The starting design was a 123-residue nanobody that sat against a site formed largely by loops of D-glycero-beta-D-manno-heptose-1,7-bisphosphate 7-phosphatase from Mesorhizobium japonicum. All structures and effects on binding described here were computed by prediction, and none was measured in a laboratory.

Target sequence: MADKTGTPHPLTEPGVWIERIGGRVFPPHLPALFLDRDGTINVDTDYPSDPAEIVLRPQMLPAIATANRAGIPVVVVTNQSGIARGYFGWSAFAAVNGRVLELLREEGVFVDMVLACAYHEAGVGPLAIPDHPMRKPNPGMLVEAGKRLALDLQRSLIVGDKLADMQAGKRAGLAQGWLVDGEAAVQPGFAIRPLRDSSELGDLLAAIETLGRDNRS

Starting nanobody sequence: QVQLVESGGALVQPGGSLRLSCAASGFTVSKAFMRWYRQAPGKEREWVAGISRGDGRTSYEDSVKGRFTISRDDARNTVYLQMNSLKPEDTAVYYCAAIIVIPNWSFSSRRYWGQGTQVTVSS

Predicted complex (target, then binder):
């Protein structure tokens, strides 16, 4: 099915969406800023399938802007189990995704890639696949973005609002994750940092800036 | 204090109809994203229908489209689920939920649940 522009949906398989946004070209071995969508970029309103429901979370705008200025790829990785569950289809996802991207552009920021995984054990069709490698907490979407953009995942960051985001980052070999409204946690080889207020946002921005400076050295 | 109270659950025959009500207090339903969920024995809670804040756009999961209608009465601060052409597979506890955007630093959302109302469709 086509999006608003008549372009076919960028499905690599029935349950996986992978879309490059814009035309930025990156040298190999850059870190990336990985972001969950619902509950991180936008307010989680439970299976949003109507673009009119999208409300951005404004505190994420500085993080995206900092990554944009630092030349760091910004990659959205989102579980979309509503599709496997029969709540909506890829056309509704495309409309919501387009709205999110439009709102970000209106704020002067942008992302470089969107990956979505529709597979989930609940459902009645071909997308009803348990524990799919591309579905968070499995790292498949992060690994695939790393392959396509030649990223240094070990230096990359993930921001999300669920423990599944943190676990996907850990399993993909990232050094740390930032958990919206969560608690700090110590895990072997992976730090979970909280993102609950402006001071902790400042810490995230500093971490992103540090990644940008290390790239130039 | 946010409170949601569902009512209207009953035993009905296949092909019958019911209207569930969700009376809300502590917030204005037109300013929240209102949802109906259901949970059958042994299954996880599943989304059924939603109505958006403000303009009241509606959405439905596939198996209930054309049979169920979510609506909102702002004067009574109440959300309804009209269920027609009921089937045995619609048997479940039905829950009303409200997702309220908190105007704080994080623009977080909070989800509130009612206690549920039992719908039984006998074969």
């Amino acid at each position: 099915m086509a999006d608003k522009t008549g372009t076919p949906h960028p499905l690599t398989e029935p349950g996986v969406w992978i879309e490059r946004i814009g035309g930025r070209v990156f040298p190999p071995h850059l870190p990336a800023l990985f972001l969950d969508r619902d509950g991180t970029i936008n307010v989680d309103t439970d299976y949003p399938s109507d673009p009119a429901e999208i409300v951005l979370r404004p505190q994420m705008l500085p993080a995206i802007a900092t990554a944009n200025r630092a030349g760091i790829p910004v990659v959205v990785v989102t579980n979309q189990s509503g599709i496997a569950r029969g709540y909506f289809g890829w056309s509704a996802f495309a409309a919501v995704n387009g709205r999110v991207l439009e709102l970000l552009r209106e704020e002067g920021v942008f992302v470089d890639m969107v990956l979505a995984c529709a597979y989930h054990e609940a459902g009645v069709g071909p997308l009803a696949i348990p524990d799919h490698p591309m579905r968070k907490p499995n790292p498949g979407m992060l690994v695939e973005a790393g392959k396509r953009l030649a990223l240094d995942l070990q230096r990359s960051l993930i921001v999300g609002d669920k423990l599944a985001d943190m676990q996907a980052g850990k399993r993909a070999g990232l050094a740390q994750g930032w958990l919206v409204d969560g608690e700090a946690a110590v895990q072997p080889g992976f730090a979970i940092r909280p993102l609950r207020d402006s001071s902790e946002l400042g810490d995230l921005l500093a971490a992103i800036e540090t990644l940008g400076r290390d790239n130039r050295s | 204090q946010v409170q949601l109270v569902e009512s209207g659950g009953a035993l009905v025959q296949p092909g019958g109809s019911l209207r569930l009500s969700c009376a809300a207090s502590g917030f204005t339903v037109s300013k929240a994203f209102m949802r109906w969920y259901r949970q059958a024995p042994g299954k996880e809670r599943e989304w059924v229908a939603g109505i958006s804040r403000g303009d009241g756009r509606t959405s439905y999961e596939d198996s209930v489209k054309g049979r169920f209608t979510i609506s909102r009465d702002d004067a009574r601060n109440t959300v309804y689920l009209q269920m027609n052409s009921l089937k045995p597979e619609d048997t479940a506890v039905y829950y009303c939920a409200a997702i309220i955007v908190i105007p704080n630093w994080s623009f977080s959302s909070r989800r509130y649940w009612g206690q549920g109302t039992q719908v039984t469709v006998s074969s």

Residues are numbered sequentially along each chain, without an antibody scheme. The binder's CDR1 and CDR2 covered target Thr45, Asp50 and Glu53, while CDR3 reached from target Val43 past Pro58 to the surface around Leu201. The framework also took part, with binder Trp47 lying against target Tyr47 and Tyr87, and binder Glu44 forming a salt bridge with target Arg85. Each design was made from the running best, initially this nanobody.

The first design carried F107I in CDR3, where the phenylalanine had rested on target Arg57 and Pro58. Scoring against the target placed its predicted binding far below the running best. No reliable pose emerged, so the new contacts were unknown. A smaller, branched side chain may have been unable to replace the broad face of the ring.

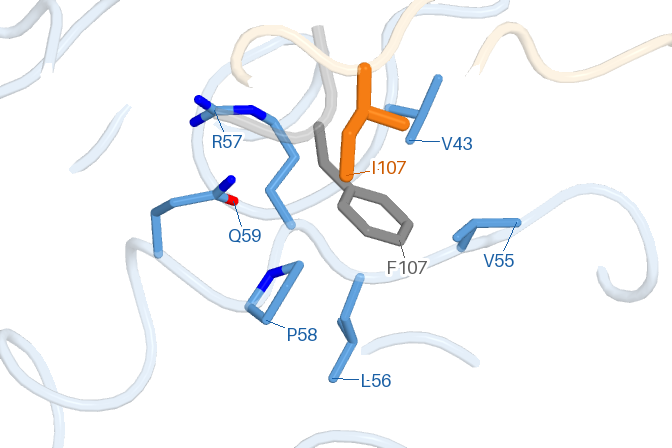
F107I beside target Arg57 and Pro58, with the old side chain in gray, the new one in orange and target residues in blue. Dashes in these pictures mark polar contacts in a single prediction; the text follows the consensus of the predictions, so the two can differ.

S52H replaced a CDR2 serine that had hydrogen-bonded to target Glu53. Applied to the running best, it was predicted to disfavor binding strongly. The nanobody could not be placed with confidence, possibly because an imidazole ring needed more room than the serine had occupied.

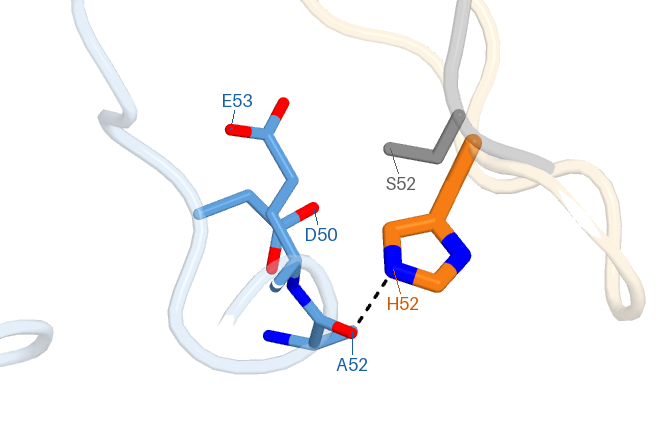
S52H with target Asp50, Ala52 and Glu53.

In CDR1, F33R exchanged a ring that had lain against target Thr45 and Glu53. Versus the running best, this variant was predicted to be much the weaker binder. Its pose was uncertain. Although arginine could in principle pair with the glutamate, a flexible, charged chain was probably a poor substitute for a flat packing surface.

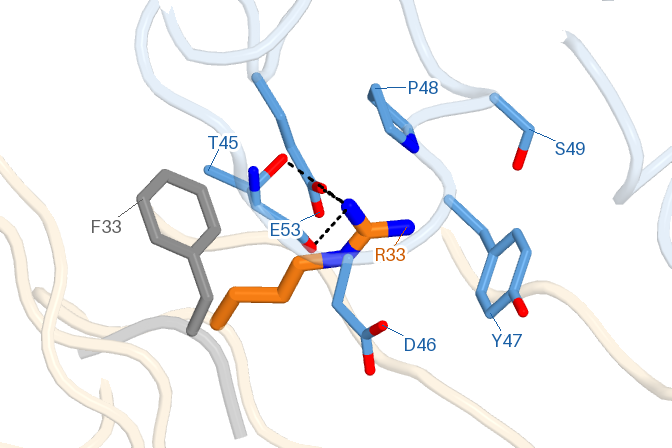
F33R with target Thr45, Tyr47 and Glu53.

The next design combined F33R and F107I with R35H and S59N. Beyond the two ring contacts already described, binder Arg35 had bonded to the backbone of target Thr45 and formed a salt bridge with Glu53, whereas binder Ser59 had only grazed target Ser49. The prediction put this combination far below the running best and gave no dependable pose. Since F33R and F107I had each been damaging alone, the effects of the other two substitutions could not be judged.

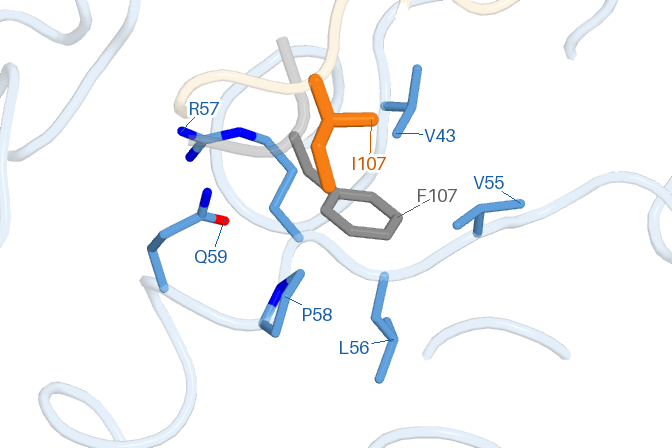
F107I within the combined design, near target Arg57 and Pro58.

F107W placed a larger aromatic residue at the position that had contacted target Arg57 and Pro58. The substitution favored binding in the model, and this design became the running best. The tryptophan lay against target Val43, Val55 and Pro58, and the backbone of binder Trp105 gained a hydrogen bond to target Gln59. Together with the isoleucine result, this suggested that the nonpolar patch rewarded a broad ring.

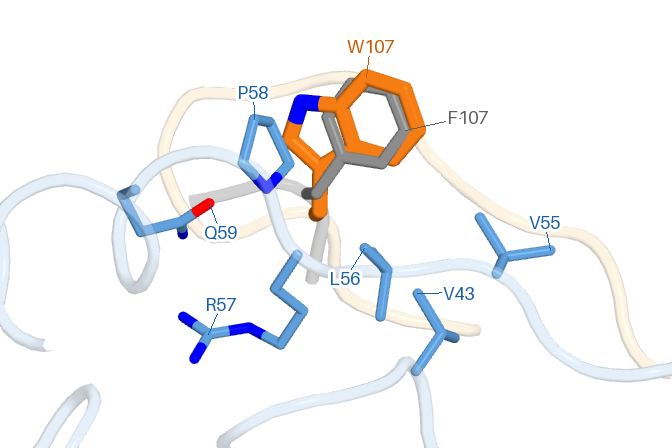
F107W with target Val43, Val55 and Pro58.

S52G, R57S, S106L and R111K were then introduced together. In CDR2, Ser52 had hydrogen-bonded to target Glu53, and the binder's Arg57 had touched target Ala52 and paired with Asp50. In CDR3, Ser106 had bonded to target Asp181 and, through its backbone, to target Arg57 and Gln59, while Arg111 had paired with target Asp46. Versus the running best, the variant was predicted to be the stronger binder, and all four substitutions were carried forward.

Binder Leu106 now packed against target Val180, Asp181 and Arg196 and kept the backbone bond to target Arg57. Binder Ser57 hydrogen-bonded to target Asp50, Lys111 preserved the salt bridge, and Gly52 scarcely reached target Glu53. Binder Ile99 and Val101 lost their packing against target Asp46 and Val43, respectively. The leucine's added surface may have helped, but no single substitution could be credited.

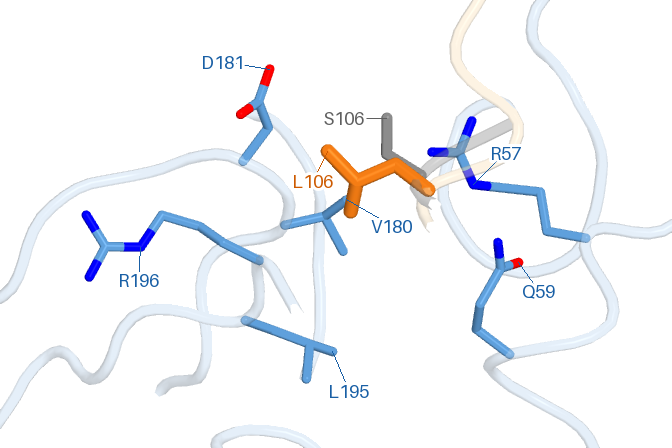
S106L with target Arg57, Val180, Asp181 and Arg196.

G52H put histidine in place of the new glycine, at the edge of contact with target Glu53. Scoring placed its expected binding far below the running best. The histidine met target Asp50 and Ala52, but binder Ser57 lost its bond to Asp50. The framework contacts also rearranged: new bonds formed to target Tyr87, while binder Trp47 stopped packing there and binder Tyr37 released target Asp46. As with S52H, the likely cause was too much bulk in a confined position.

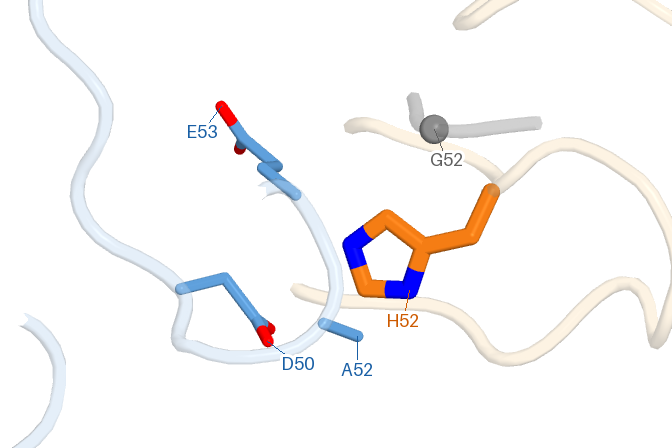
G52H with target Asp50, Ala52 and Glu53.

V101I enlarged a CDR3 valine that now only brushed target Val43. Applied to the running best, it slightly favored predicted binding and was retained. The isoleucine packed against that valine, and binder Leu106 shifted its contact from target Arg196 toward Val180. One extra carbon plausibly closed a small hydrophobic gap.

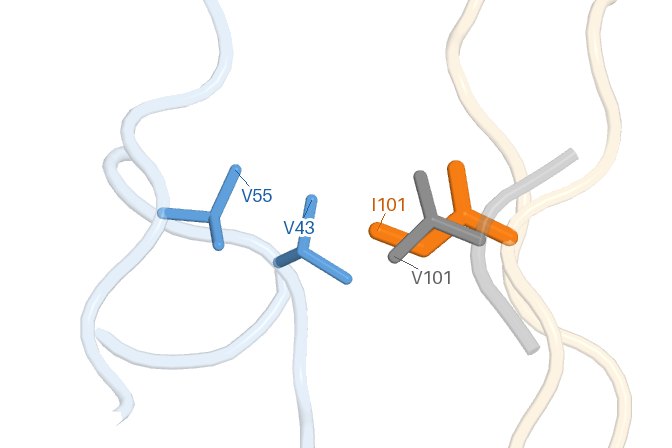
V101I with target Val43 and Val55.

W105H altered the CDR3 tryptophan that had spanned target Gln59, Arg196, Asp197, Ser198 and Leu201. Versus the running best, the variant was modelled as the weaker binder. Histidine retained the backbone bond to target Gln59 but none of the packing, and neighboring Leu106 moved from target Val180 and Asp181 to Arg196. The smaller, more polar ring apparently could not cover this surface.

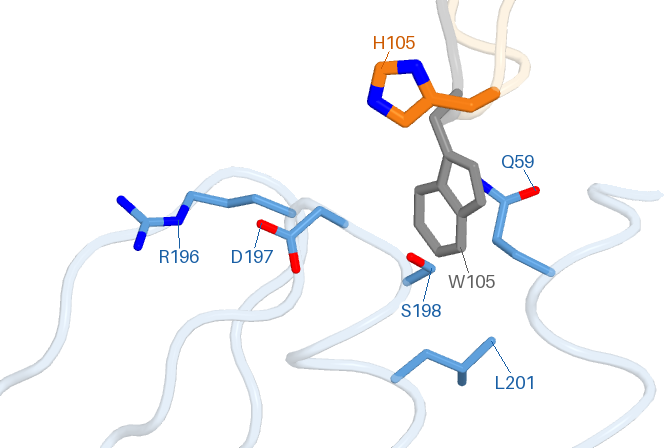
W105H with target Gln59, Arg196, Ser198 and Leu201.

R53F changed a CDR2 arginine that had made only marginal contact with target Val55. Its computed binding fell below that of the running best. The phenylalanine did settle on the valine, but binder Trp47 lost contact with target Tyr47, and binder Trp107 lost a backbone bond to target Arg57. The local hydrophobic gain may have come at the expense of the fit elsewhere.

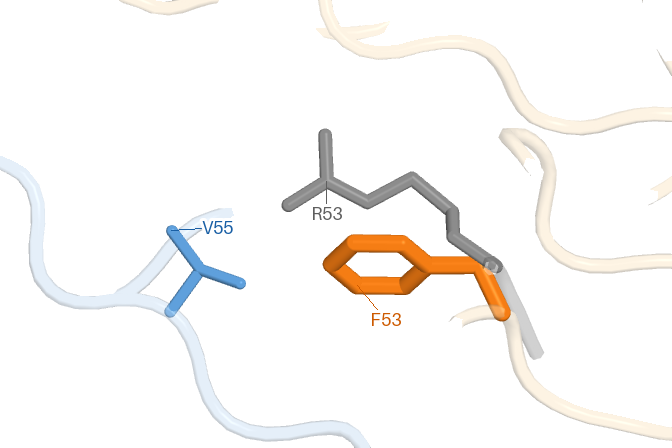
R53F with target Val55.

Also in CDR2, S59Y replaced the serine that lightly touched target Ser49. This substitution was predicted to disfavor binding heavily relative to the running best. The tyrosine packed against target Asp50 and Glu53 and hydrogen-bonded to the latter. However, binder Trp47 lost its packing on target Tyr47 and its backbone bond to Tyr87, and the backbone bond between binder Asp62 and target Gly86 disappeared. The large ring probably levered the framework away from the target.

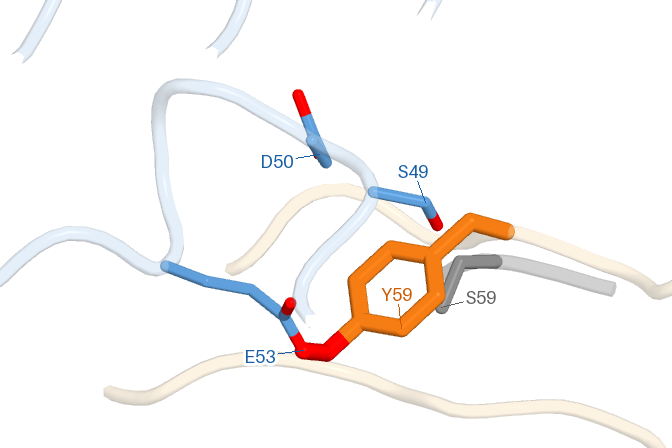
S59Y with target Ser49, Asp50 and Glu53.

Another design combined F33L, I99Y, I101W and L106Q. Binder Phe33 had contacted target Thr45 and Glu53, the two isoleucines had rested on target Thr45 and Val43, and the leucine had covered target Val180 and Asp181. Versus the running best, it was expected to be by far the weaker binder. No trustworthy pose was obtained. Crowding by two large rings and loss of nonpolar packing were both plausible, but the causes could not be separated.

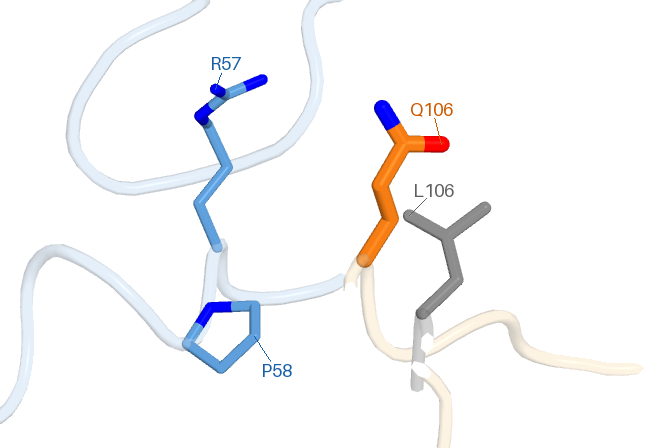
L106Q near target Arg57 and Pro58, with the old binder laid onto the new pose.

W105F put a phenyl ring where tryptophan had bridged target Gln59 and the stretch from Arg196 to Leu201. Scoring placed its predicted binding about level with the running best, which therefore kept tryptophan. Phenylalanine packed against the same target residues, and a backbone bond to target Gln59 now came from binder Leu106 instead. Set beside the histidine result, this implied that a hydrophobic aromatic face mattered more than the indole itself.

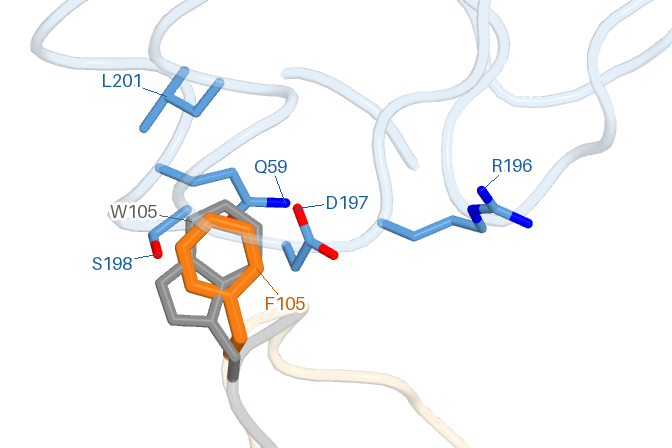
W105F with target Gln59, Arg196, Ser198 and Leu201.

F33L was next made alone, at the ring lying over target Thr45 and Glu53. Applied to the running best, it strongly disfavored modelled binding. Leucine still touched both residues, yet binder Glu44 lost its salt bridge to target Arg85, and binder Trp47 lost its packing on target Tyr47 and its bond to Tyr87. Given that arginine had also fared poorly, the flat phenyl ring may have set the angle at which the nanobody sat. This substitution could by itself have accounted for the decline of the earlier combination containing it.

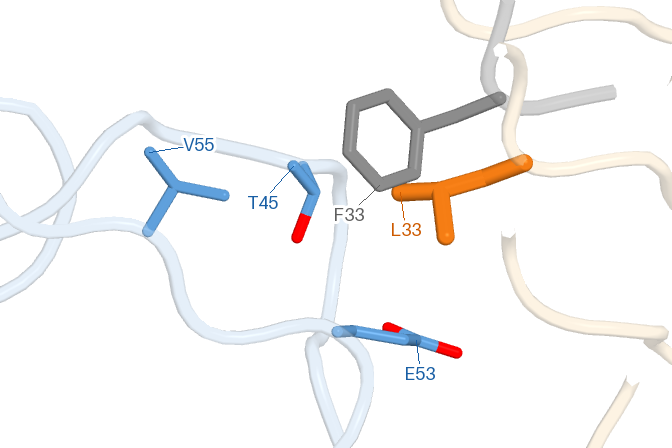
F33L with target Thr45, Glu53 and Val55.

S57R, P103R, W105F and L106S were applied as a group. Binder Ser57 had bonded to target Asp50, and binder Pro103 had made no steady contact. The tryptophan had covered the surface around target Gln59 and Leu201, and the leucine had lain on target Val180 and Asp181. Versus the running best, the variant was predicted to be about an equally good binder and was not adopted.

Binder Arg57 formed a salt bridge with target Asp50, the phenylalanine preserved the aromatic packing, and binder Ser106 hydrogen-bonded to target Asp181. Binder Arg103 found no consistent partner. These positions appeared to accept alternative chemistry, although gains and losses could have offset one another.

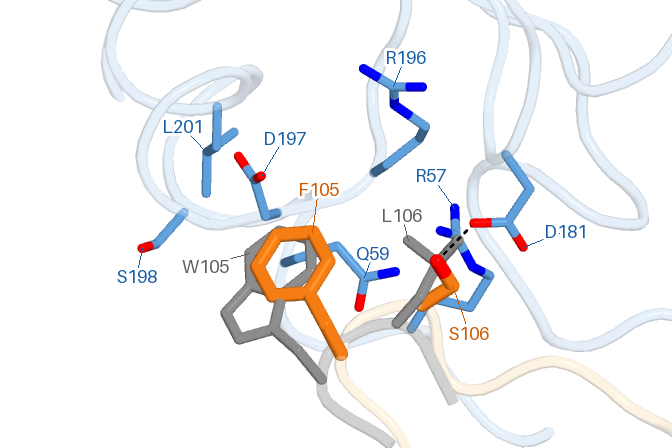
W105F and L106S with target Gln59, Asp181, Arg196 and Leu201.

The best design overall was the one produced by V101I, which also carried S52G, R57S, S106L, F107W and R111K. It was predicted to bind far better than the starting nanobody, and its interface was modelled with confidence.

Final nanobody sequence: QVQLVESGGALVQPGGSLRLSCAASGFTVSKAFMRWYRQAPGKEREWVAGIGRGDGSTSYEDSVKGRFTISRDDARNTVYLQMNSLKPEDTAVYYCAAIIIIPNWLWSSRKYWGQGTQVTVSS

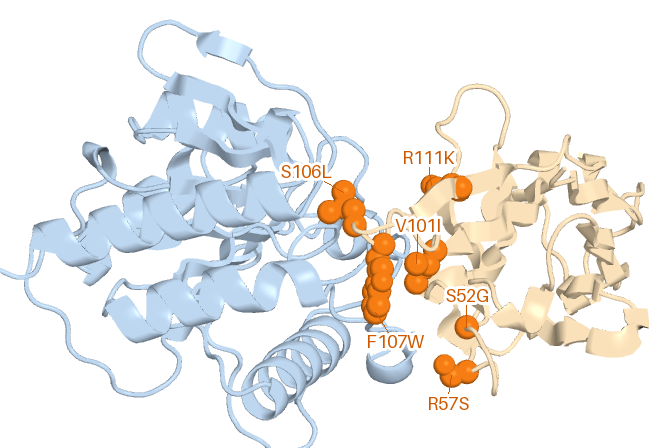
The final complex, with the target in pale blue, the binder in pale orange and the side chains that differ from the start as orange spheres.

Taken together, the predictions favored a binder whose CDR3 offered broad nonpolar surfaces: tryptophan at 107 for target Val55 and Pro58, tryptophan or phenylalanine at 105 for the region between target Gln59 and Leu201, and, by a small margin, isoleucine at 101 for target Val43. Elsewhere in the binder they favored phenylalanine at 33 and small residues at 52 and 59. The target's acidic residues were met by polar or positive partners, with binder Arg35 facing Glu53, serine or arginine at 57 facing Asp50, and lysine or arginine at 111 facing Asp46. Binder position 106 accommodated leucine or serine in the combinations examined.

The predictions disfavored the nonaromatic replacements tried at binder positions 33 and 107, histidine at 105, and new rings at 52, 53 or 59. Those CDR2 rings made contacts of their own but disturbed the framework's hold on target Tyr47 or Tyr87, so added contact appeared worthwhile only when the rest of the nanobody stayed seated.